# Mutating a helical minibinder against a DUF4412 protein

The starting design was a 68-residue, three-helix minibinder modelled against a DUF4412 domain-containing protein from Flavobacteriia.

Target sequence: MRYFLLALLLSLFITSGFSQNKGSFSGELTYEIERVDKKDTVRSFMIIYAKDSLLRVVNFNSITGKQELIKHLRLNRSYLLVESDQQNFAVRTNEHLIIDTLENYSFKKQKGTRKIAEIKVKKLRVKHKEISEDLTFYYTKSISSKYANIYKNLPGLPLLFYVPTADGLLKYTLKELKNNNPPLDLFMIPQGYEIISFEEFKNKFLNPSEQENKK

Starting binder sequence: MSKTFKKLEKELKELKELIEKIDNGKIKKRLLIYLIVVRMRDRKFMLDFKELSKLFNEMFDFIDKVKK

A model of the two together, with the target as the first chain:
């Protein structure tokens, strides 16, 4: 009798252990980006490739082209990939200078569901320090908010959200979610990219003289 | 949006206009690349508005210096 109950309890622990990996995601997230305050005919997108703790974030449109970020969540490191004529750079972003904290926004869960990209989502009322109006976000609990690249303190991955920027108020809407396993190479800094701090990058690019090679 | 935010939006527009007027094509190209990096940090990381304003002021100062 006692050994049967102990074996049953052990099997419950084993089952619970396998369930504890729910927060891990591998796949692709495609967001469409709209400027809220302006009519804009240029389509913009953000694609997030994810492999557990590794992200590659790709923004693009037909006018500005492609901008790419590699993010290593476990090490708290981010690299913005920059191509220039003479040298390509992987510019380290210092997350200590970049504020995605609850000092800038707050949220409240609200009743209501809808579908976004065929996914049932829950409603948030969001107050942002730099936005005078309350905003409605939609999120899913099935994927961690860390995979959205920003708003890391939300109760789940946002599928519809807003970002105040110097380019205007941007609205992100998820258009597609793929559950797949992107190859590891996508999350590595490409060959020929010089790893450089943002301050060193600034000094190279805002210097009118001595660090430039002549043509 | 806030008063501070609208000010930054206006300053970005001014920066774009000033960069377009730069005669030196190498300097113009570098400033366009640098501005893209600044804008992507703003969009991807919700950069502090004080830090963004500082970065814009550094670009304005650089443009003034290269115009002389």
């Amino acid at each position: 009798m006692r050994y049967f109950l102990l074996a049953l309890l052990l099997s419950l622990f084993i089952t619970s252990g396998f369930s504890q990996n729910k927060g891990s995601f591998s796949g692709e997230l495609t967001y469409e980006i709209e400027r809220v305050d302006k009519k804009d005919t240029v389509r913009s997108f953000m694609i997030i490739y994810a492999k557990d703790s590794l992200l590659r974030v790709v923004n693009f449109n037909s006018i500005t082209g492609k901008q790419e970020l590699i993010k290593h969540l476990r090490l708290n490191r981010s690299y913005l990939l920059v191509e220039s004529d003479q040298q390509n750079f992987a510019v380290r972003t210092n997350e200590h200078l970049i504020i995605d904290t609850l000092e800038n926004y707050s949220f409240k869960k609200q009743k209501g569901t809808r579908k976004i990209a065929e996914i049932k989502v829950k409603k948030l009322r969001v107050k942002h320090k730099e936005i005078s109006e309350d905003l409605t976000f939609y999120y899913t609990k099935s994927i961690s908010s860390k995979y959205a690249n920003i708003y890391k303190n939300l109760p789940g991955l946002p599928l519809l959200f807003y970002v105040p920027t110097a380019d205007g108020l941007l609205k992100y809407t998820l258009k597609e979610l793929k559950n797949n396993n992107p190859p590891l190479d996508l999350f590595m800094i490409p060959q020929g990219y010089e790893i450089i701090s943002f301050e060193e990058f600034k000094n190279k690019f805002l210097n009118p003289s001595e660090q430039e090679n002549k043509k | 949006m806030s008063k501070t935010f609208k000010k930054l939006e206006k300053e970005l527009k001014e920066l774009k206009e000033l960069i377009e007027k730069i005669d030196n094509g190498k300097i113009k190209k570098r400033l366009l690349i640098y501005l893209i990096v600044v804008r992507m940090r703003d969009r991807k990381f919700m950069l502090d508005f004080k830090e963004l304003s500082k970065l814009f002021n550094e670009m304005f100062d650089f443009i003034d210096k290269v115009k002389k």

The binder's second helix lay across the target's strands and against a target helix bearing Phe198, Phe201 and Phe205. Its first helix met the target loop around Ala166 and Asp167, and its third reached target Lys202 and Leu206. All structures and effects on binding described here were computed predictions, not measurements.

## The connecting loop and nearby aromatic contacts

The first design changed binder methionine 46 to leucine and leucine 47 to phenylalanine, in the loop after helix 2. Met46 had rested on target Asp100 and Tyr151, while Leu47 only grazed target Leu97 and Ile98. With both mutations applied, predicted binding stayed about level, and the starting design remained the current lead. Leu46 now met target Ile99 and Ile150, and Phe47 reached target Ile99, His128, Tyr151 and Pro164, but the added packing brought no net gain.

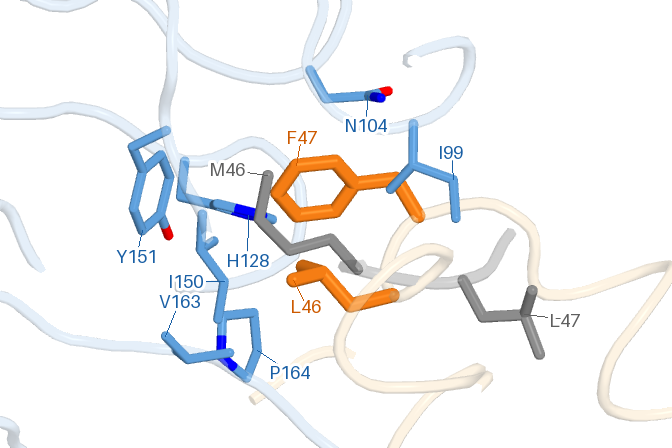
Methionine 46 to leucine and leucine 47 to phenylalanine, with old side chains gray, new ones orange, and target residues including Ile99, Ile150 and Tyr151 blue. The close-ups each come from a single predicted structure, whose polar contacts are dashed; the discussion ignores those that don't recur across predictions.

The next design changed binder phenylalanine 5 to tyrosine and methionine 46 to glycine. Phe5 had lain against target Pro164, Thr165 and Gly168. The pair left predicted binding much as it was and was not kept. Tyr5 touched target Glu130, Pro164 and Thr165, while Gly46 made almost no contact, suggesting that the methionine side chain was dispensable here.

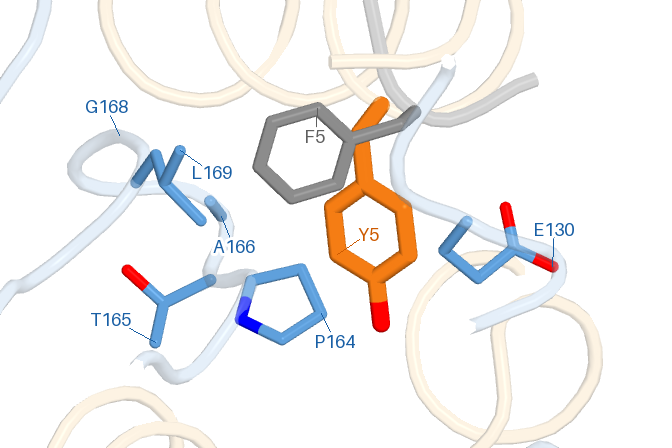
Phenylalanine 5 to tyrosine, beside target Glu130, Pro164 and Thr165.

Binder tyrosine 34 to lysine was paired with phenylalanine 45 to tyrosine. Tyr34 had nestled among target Phe198, Phe201, Lys202, Phe205 and Leu206, and Phe45 against target Leu69, Ser78, Thr93 and Ile98. The main finding was a much weaker predicted interaction, with no reliable placement of the binder. A charge in the aromatic patch was a plausible cause, though the added hydroxyl could also have mattered.

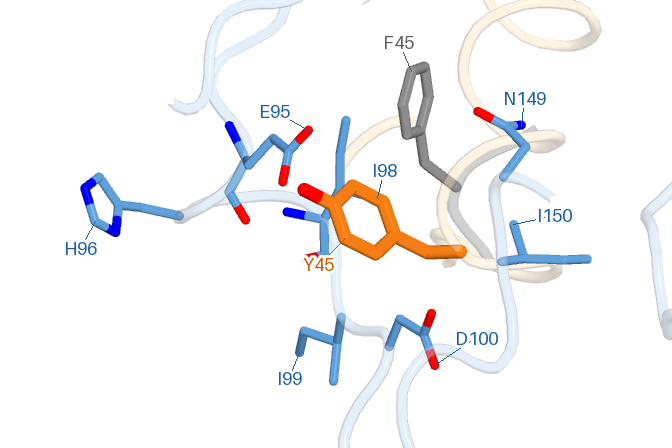
Phenylalanine 45 to tyrosine, overlaid on the earlier pose near target Ile98, Asp100 and Asn149.

## Salt bridges around the interface

Binder Arg39 had formed a salt bridge with target Asp167. The design changing arginine 39 to lysine was predicted to bind more loosely than the current lead. Lysine kept the bridge, so the contacts did not explain the loss; arginine's broader charged group may have paired better with the carboxylate.

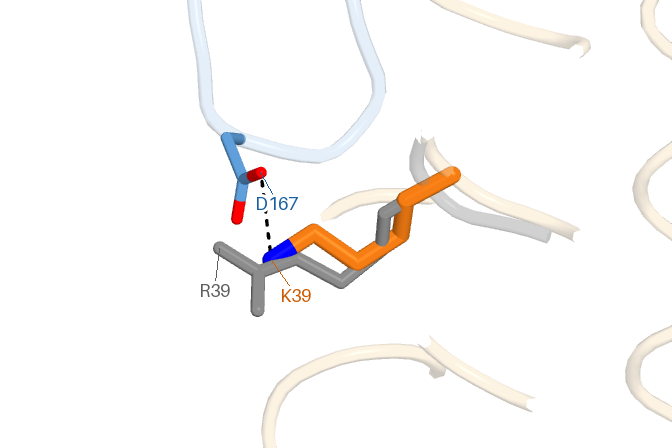
Arginine 39 to lysine, beside target Asp167.

Binder lysine 29 to methionine replaced a residue that had leaned on target Asp85 and paired with its charge. Versus the current lead, this design was predicted to be by far the weaker binder. Met29 found no stable partner, the binder shifted, and contacts with target Ile98 and Ile99 disappeared. The salt bridge probably helped to hold the binder in position.

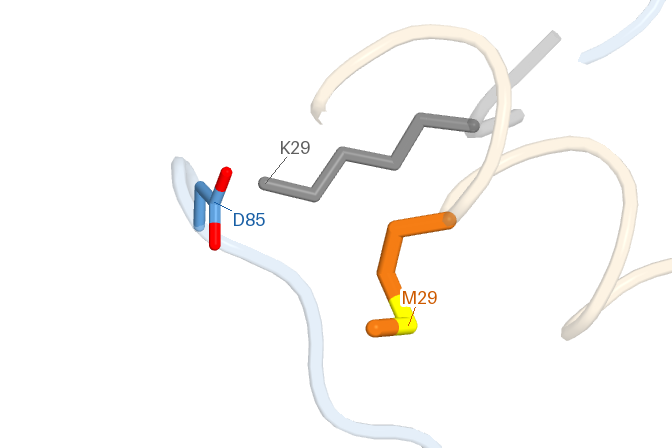
Lysine 29 to methionine, beside target Asp85.

Binder arginine 39 to lysine then returned alongside glutamate 58 to tyrosine; the original residues had formed salt bridges with target Asp167 and Lys202, respectively. Engineered into the current lead, the mutations greatly loosened predicted binding. Lys39 kept its bridge, but Tyr58 merely lay against target Lys202, and binder Tyr34 lost touch with target Phe205. Because the drop exceeded that from Lys39 alone, losing the Glu58 charge pair probably added to the cost.

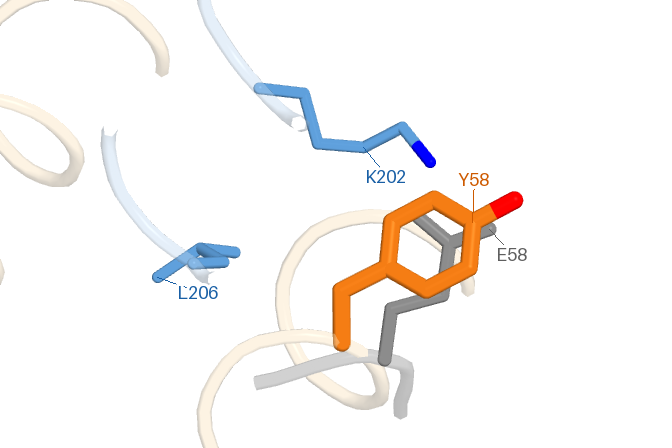
Glutamate 58 to tyrosine, near target Lys202 and Leu206.

## Packing along the helices

Another design changed binder tyrosine 34 to arginine, in the target's aromatic patch, and phenylalanine 62 to methionine, where the ring had contacted target Leu206, Asn207 and Pro208. With these applied, predicted binding fell steeply, and no dependable pose emerged. Neither mutation was isolated, but both designs with a positive charge at position 34 fared badly, consistent with a preference for a ring there.

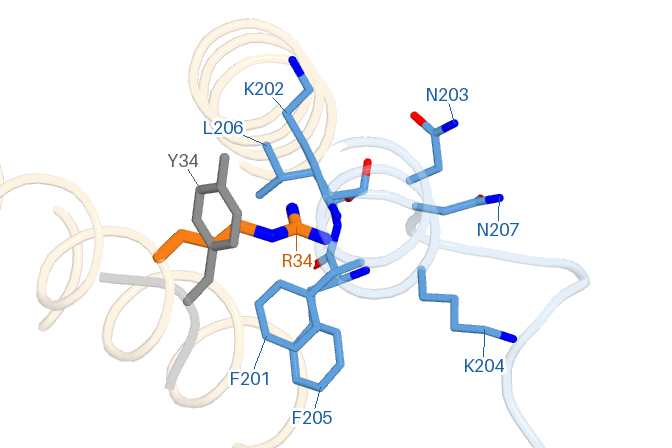
Tyrosine 34 to arginine, overlaid on the earlier pose near target Phe201, Lys202 and Phe205.

Binder lysine 26 to arginine came with leucine 31 to lysine. Lys26 had only brushed target Asn213 and Lys215, and Leu31 had skimmed target Leu206. The pair sharply weakened predicted binding and left the binder's position uncertain. Such slight contacts did not account for this; lysine at position 31 may have disturbed the binder's own hydrophobic packing.

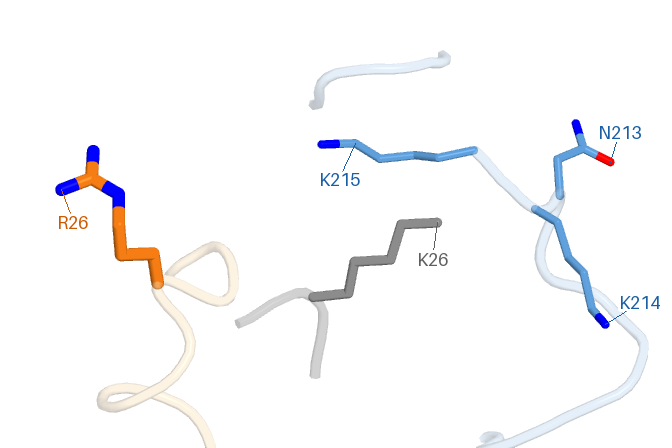
Lysine 26 to arginine, overlaid on the earlier pose near target Asn213, Lys214 and Lys215.

Next came binder methionine 40 to tyrosine and aspartate 48 to phenylalanine. Met40 had fitted against target Asn59, Gln67 and Leu80, and Asp48 against target Ile99. The point to note was that the modelled interaction became far weaker. No trustworthy pose resulted. A rigid ring may not have fitted where flexible methionine lay on the strands, although either mutation could have been responsible.

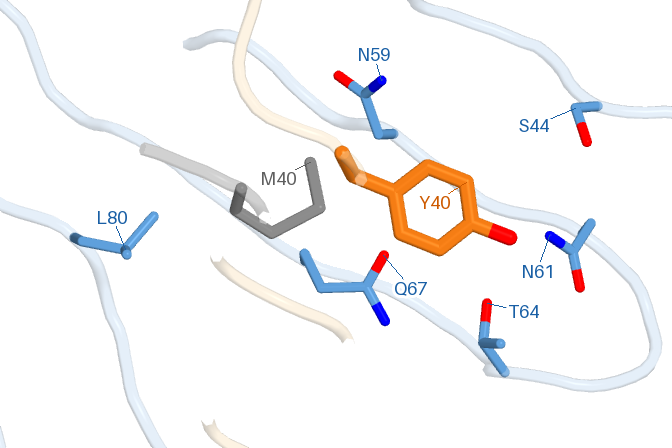
Methionine 40 to tyrosine, overlaid on the earlier pose near target Asn59, Gln67 and Leu80.

Binder phenylalanine 62 to tyrosine added a hydroxyl to the ring lying on target Leu206, Asn207 and Pro208. The predicted outcome was a much looser binder than the current lead. Tyr62 retained only Leu206, and the binder moved, shedding contacts as far away as helix 1. The site apparently accommodated the polar group poorly.

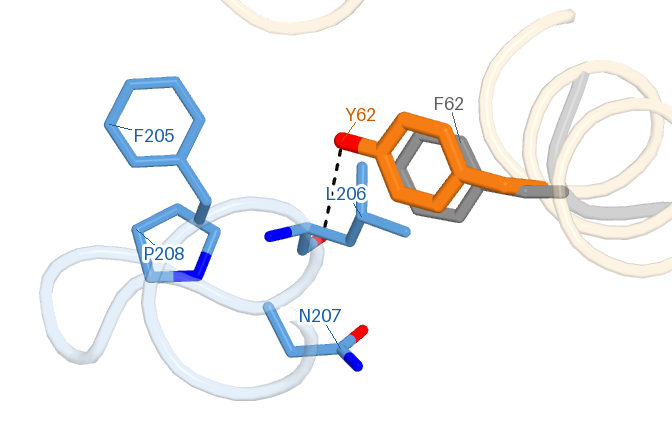
Phenylalanine 62 to tyrosine, near target Leu206, Asn207 and Pro208.

Binder leucine 8 to glycine removed a side chain that had scarcely reached target Ala166. Versus the current lead, this design was expected to bind far more weakly, and it could not be placed with confidence. Glycine favors helices poorly and offers no side chain for packing, so the damage probably arose within the binder's fold.

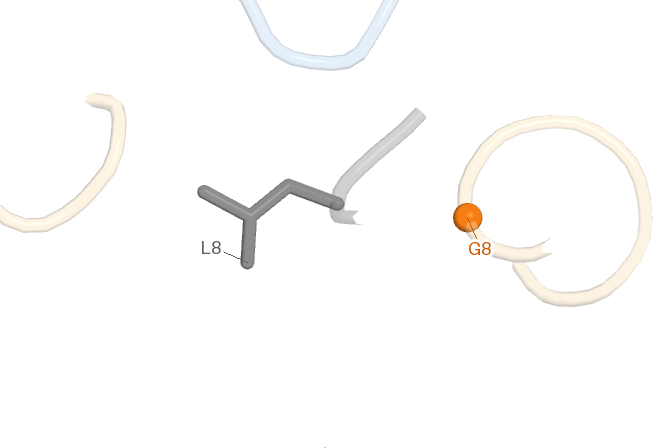
Leucine 8 to glycine, with no target residue close enough to be drawn.

Binder lysine 26 to aspartate was combined with isoleucine 33 to tryptophan. Lys26 had hovered by the target's tail, while Ile33 sat against target Ser84 and Phe205. Built into the current lead, the pair greatly loosened predicted binding, leaving the pose unresolved. Crowding by tryptophan was a reasonable explanation, but it could not be separated from the charge reversal.

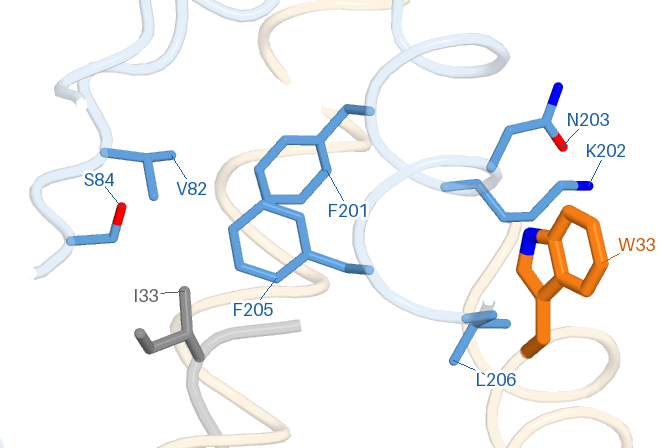
Isoleucine 33 to tryptophan, overlaid on the earlier pose near target Ser84, Phe201 and Phe205.

Binder leucine 12 to tyrosine accompanied valine 37 to phenylalanine. Leu12 had contacted target Ala166 and Asp167, and Val37 target Val82, Phe198 and Phe201. When both were applied, predicted binding dropped heavily, with no convincing arrangement of the complex. One or both rings may have overfilled spaces suited to smaller side chains.

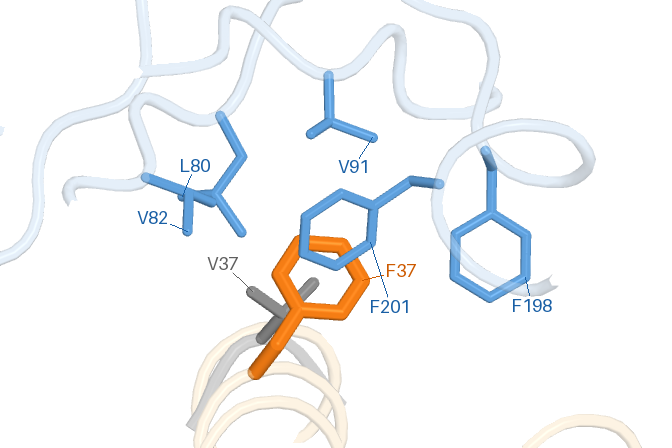
Valine 37 to phenylalanine, near target Val82, Phe198 and Phe201.

## The end of helix 2 and the target's strands

Binder lysine 44 to glutamate reversed a charge. Lys44 had touched target Leu69, hydrogen-bonded to target Asn59, and made a backbone hydrogen bond to target Asn149. The mutation strengthened predicted binding, and this design became the current lead. Glu44 kept both hydrogen bonds and added another to Asn149. Binder Arg41 also gained contact with target Thr93, although packing against target Ile98 and Ile99 was lost. A carboxylate, able to accept hydrogen bonds from both asparagine amides, probably suited this polar site better.

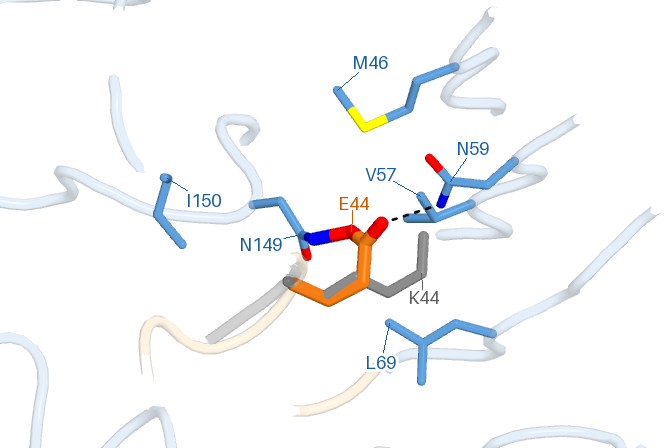
Lysine 44 to glutamate, near target Asn59, Leu69 and Asn149.

On the Glu44 background, binder leucine 8 to valine was joined by arginine 41 to isoleucine. Leu8 had just grazed target Ala166, and Arg41 had lain against target Thr93 and Phe198. The key result was a stronger predicted interaction, and both mutations were kept. Val8 settled against Ala166, Ile41 added target Leu97 to arginine's contacts, and binder Phe45 and Met46 formed backbone hydrogen bonds with target Asp100. Isoleucine plausibly suited its largely nonpolar surroundings, while valine, unlike glycine, could preserve packing in helix 1. Their separate contributions remained unknown.

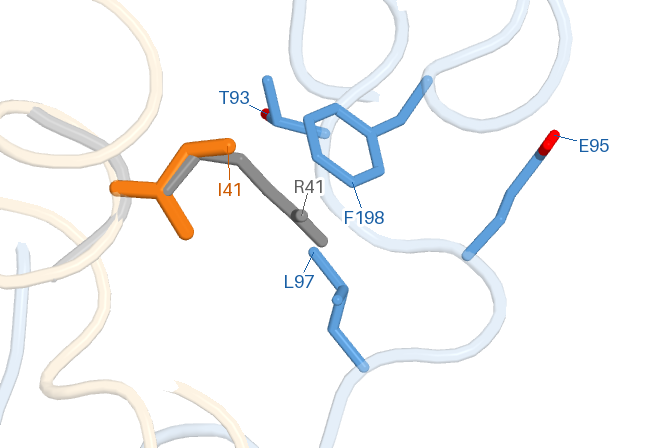
Arginine 41 to isoleucine, near target Thr93, Leu97 and Phe198.

## The whole interface

The best design carried leucine 8 to valine, arginine 41 to isoleucine and lysine 44 to glutamate. It was predicted to bind far better than the starting design, with a confidently modelled interface.

Final binder sequence: MSKTFKKVEKELKELKELIEKIDNGKIKKRLLIYLIVVRMIDREFMLDFKELSKLFNEMFDFIDKVKK

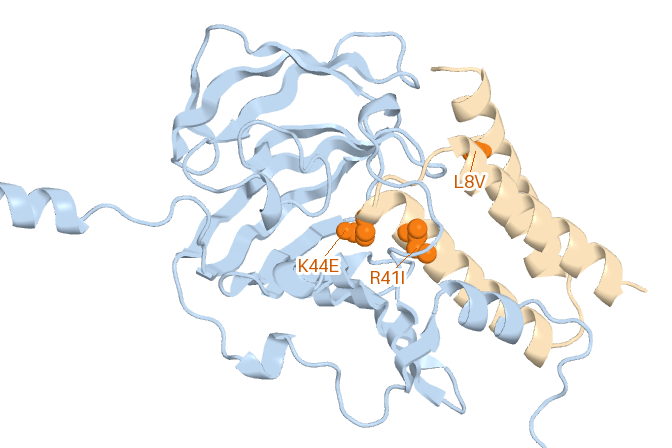
The final complex, with the target pale blue, the binder pale orange, and side chains that differ from the start as orange spheres.

The predictions favored a hydrophobic face on binder helix 2: aromatic Tyr34 against the target's phenylalanines, compact Ile33, Val37 and Ile41, and flexible Met40 on the strands. They also favored an unmodified phenyl ring at binder position 62, an aliphatic side chain at position 8, and glutamate at position 44 facing target Asn59 and Asn149. Around these, binder Lys29, Arg39 and Glu58 supplied the preferred partners for target Asp85, Asp167 and Lys202. Binder positions 5, 46 and 47 tolerated the changes tried.

The clearest things to avoid in the binder were glycine at position 8, loss of the charge at 29, lysine at 39 and a hydroxyl at 62. Paired mutations also argued, less directly, against positive charge at 31 or 34 and bulky rings at 12, 33, 37, 40 or 58.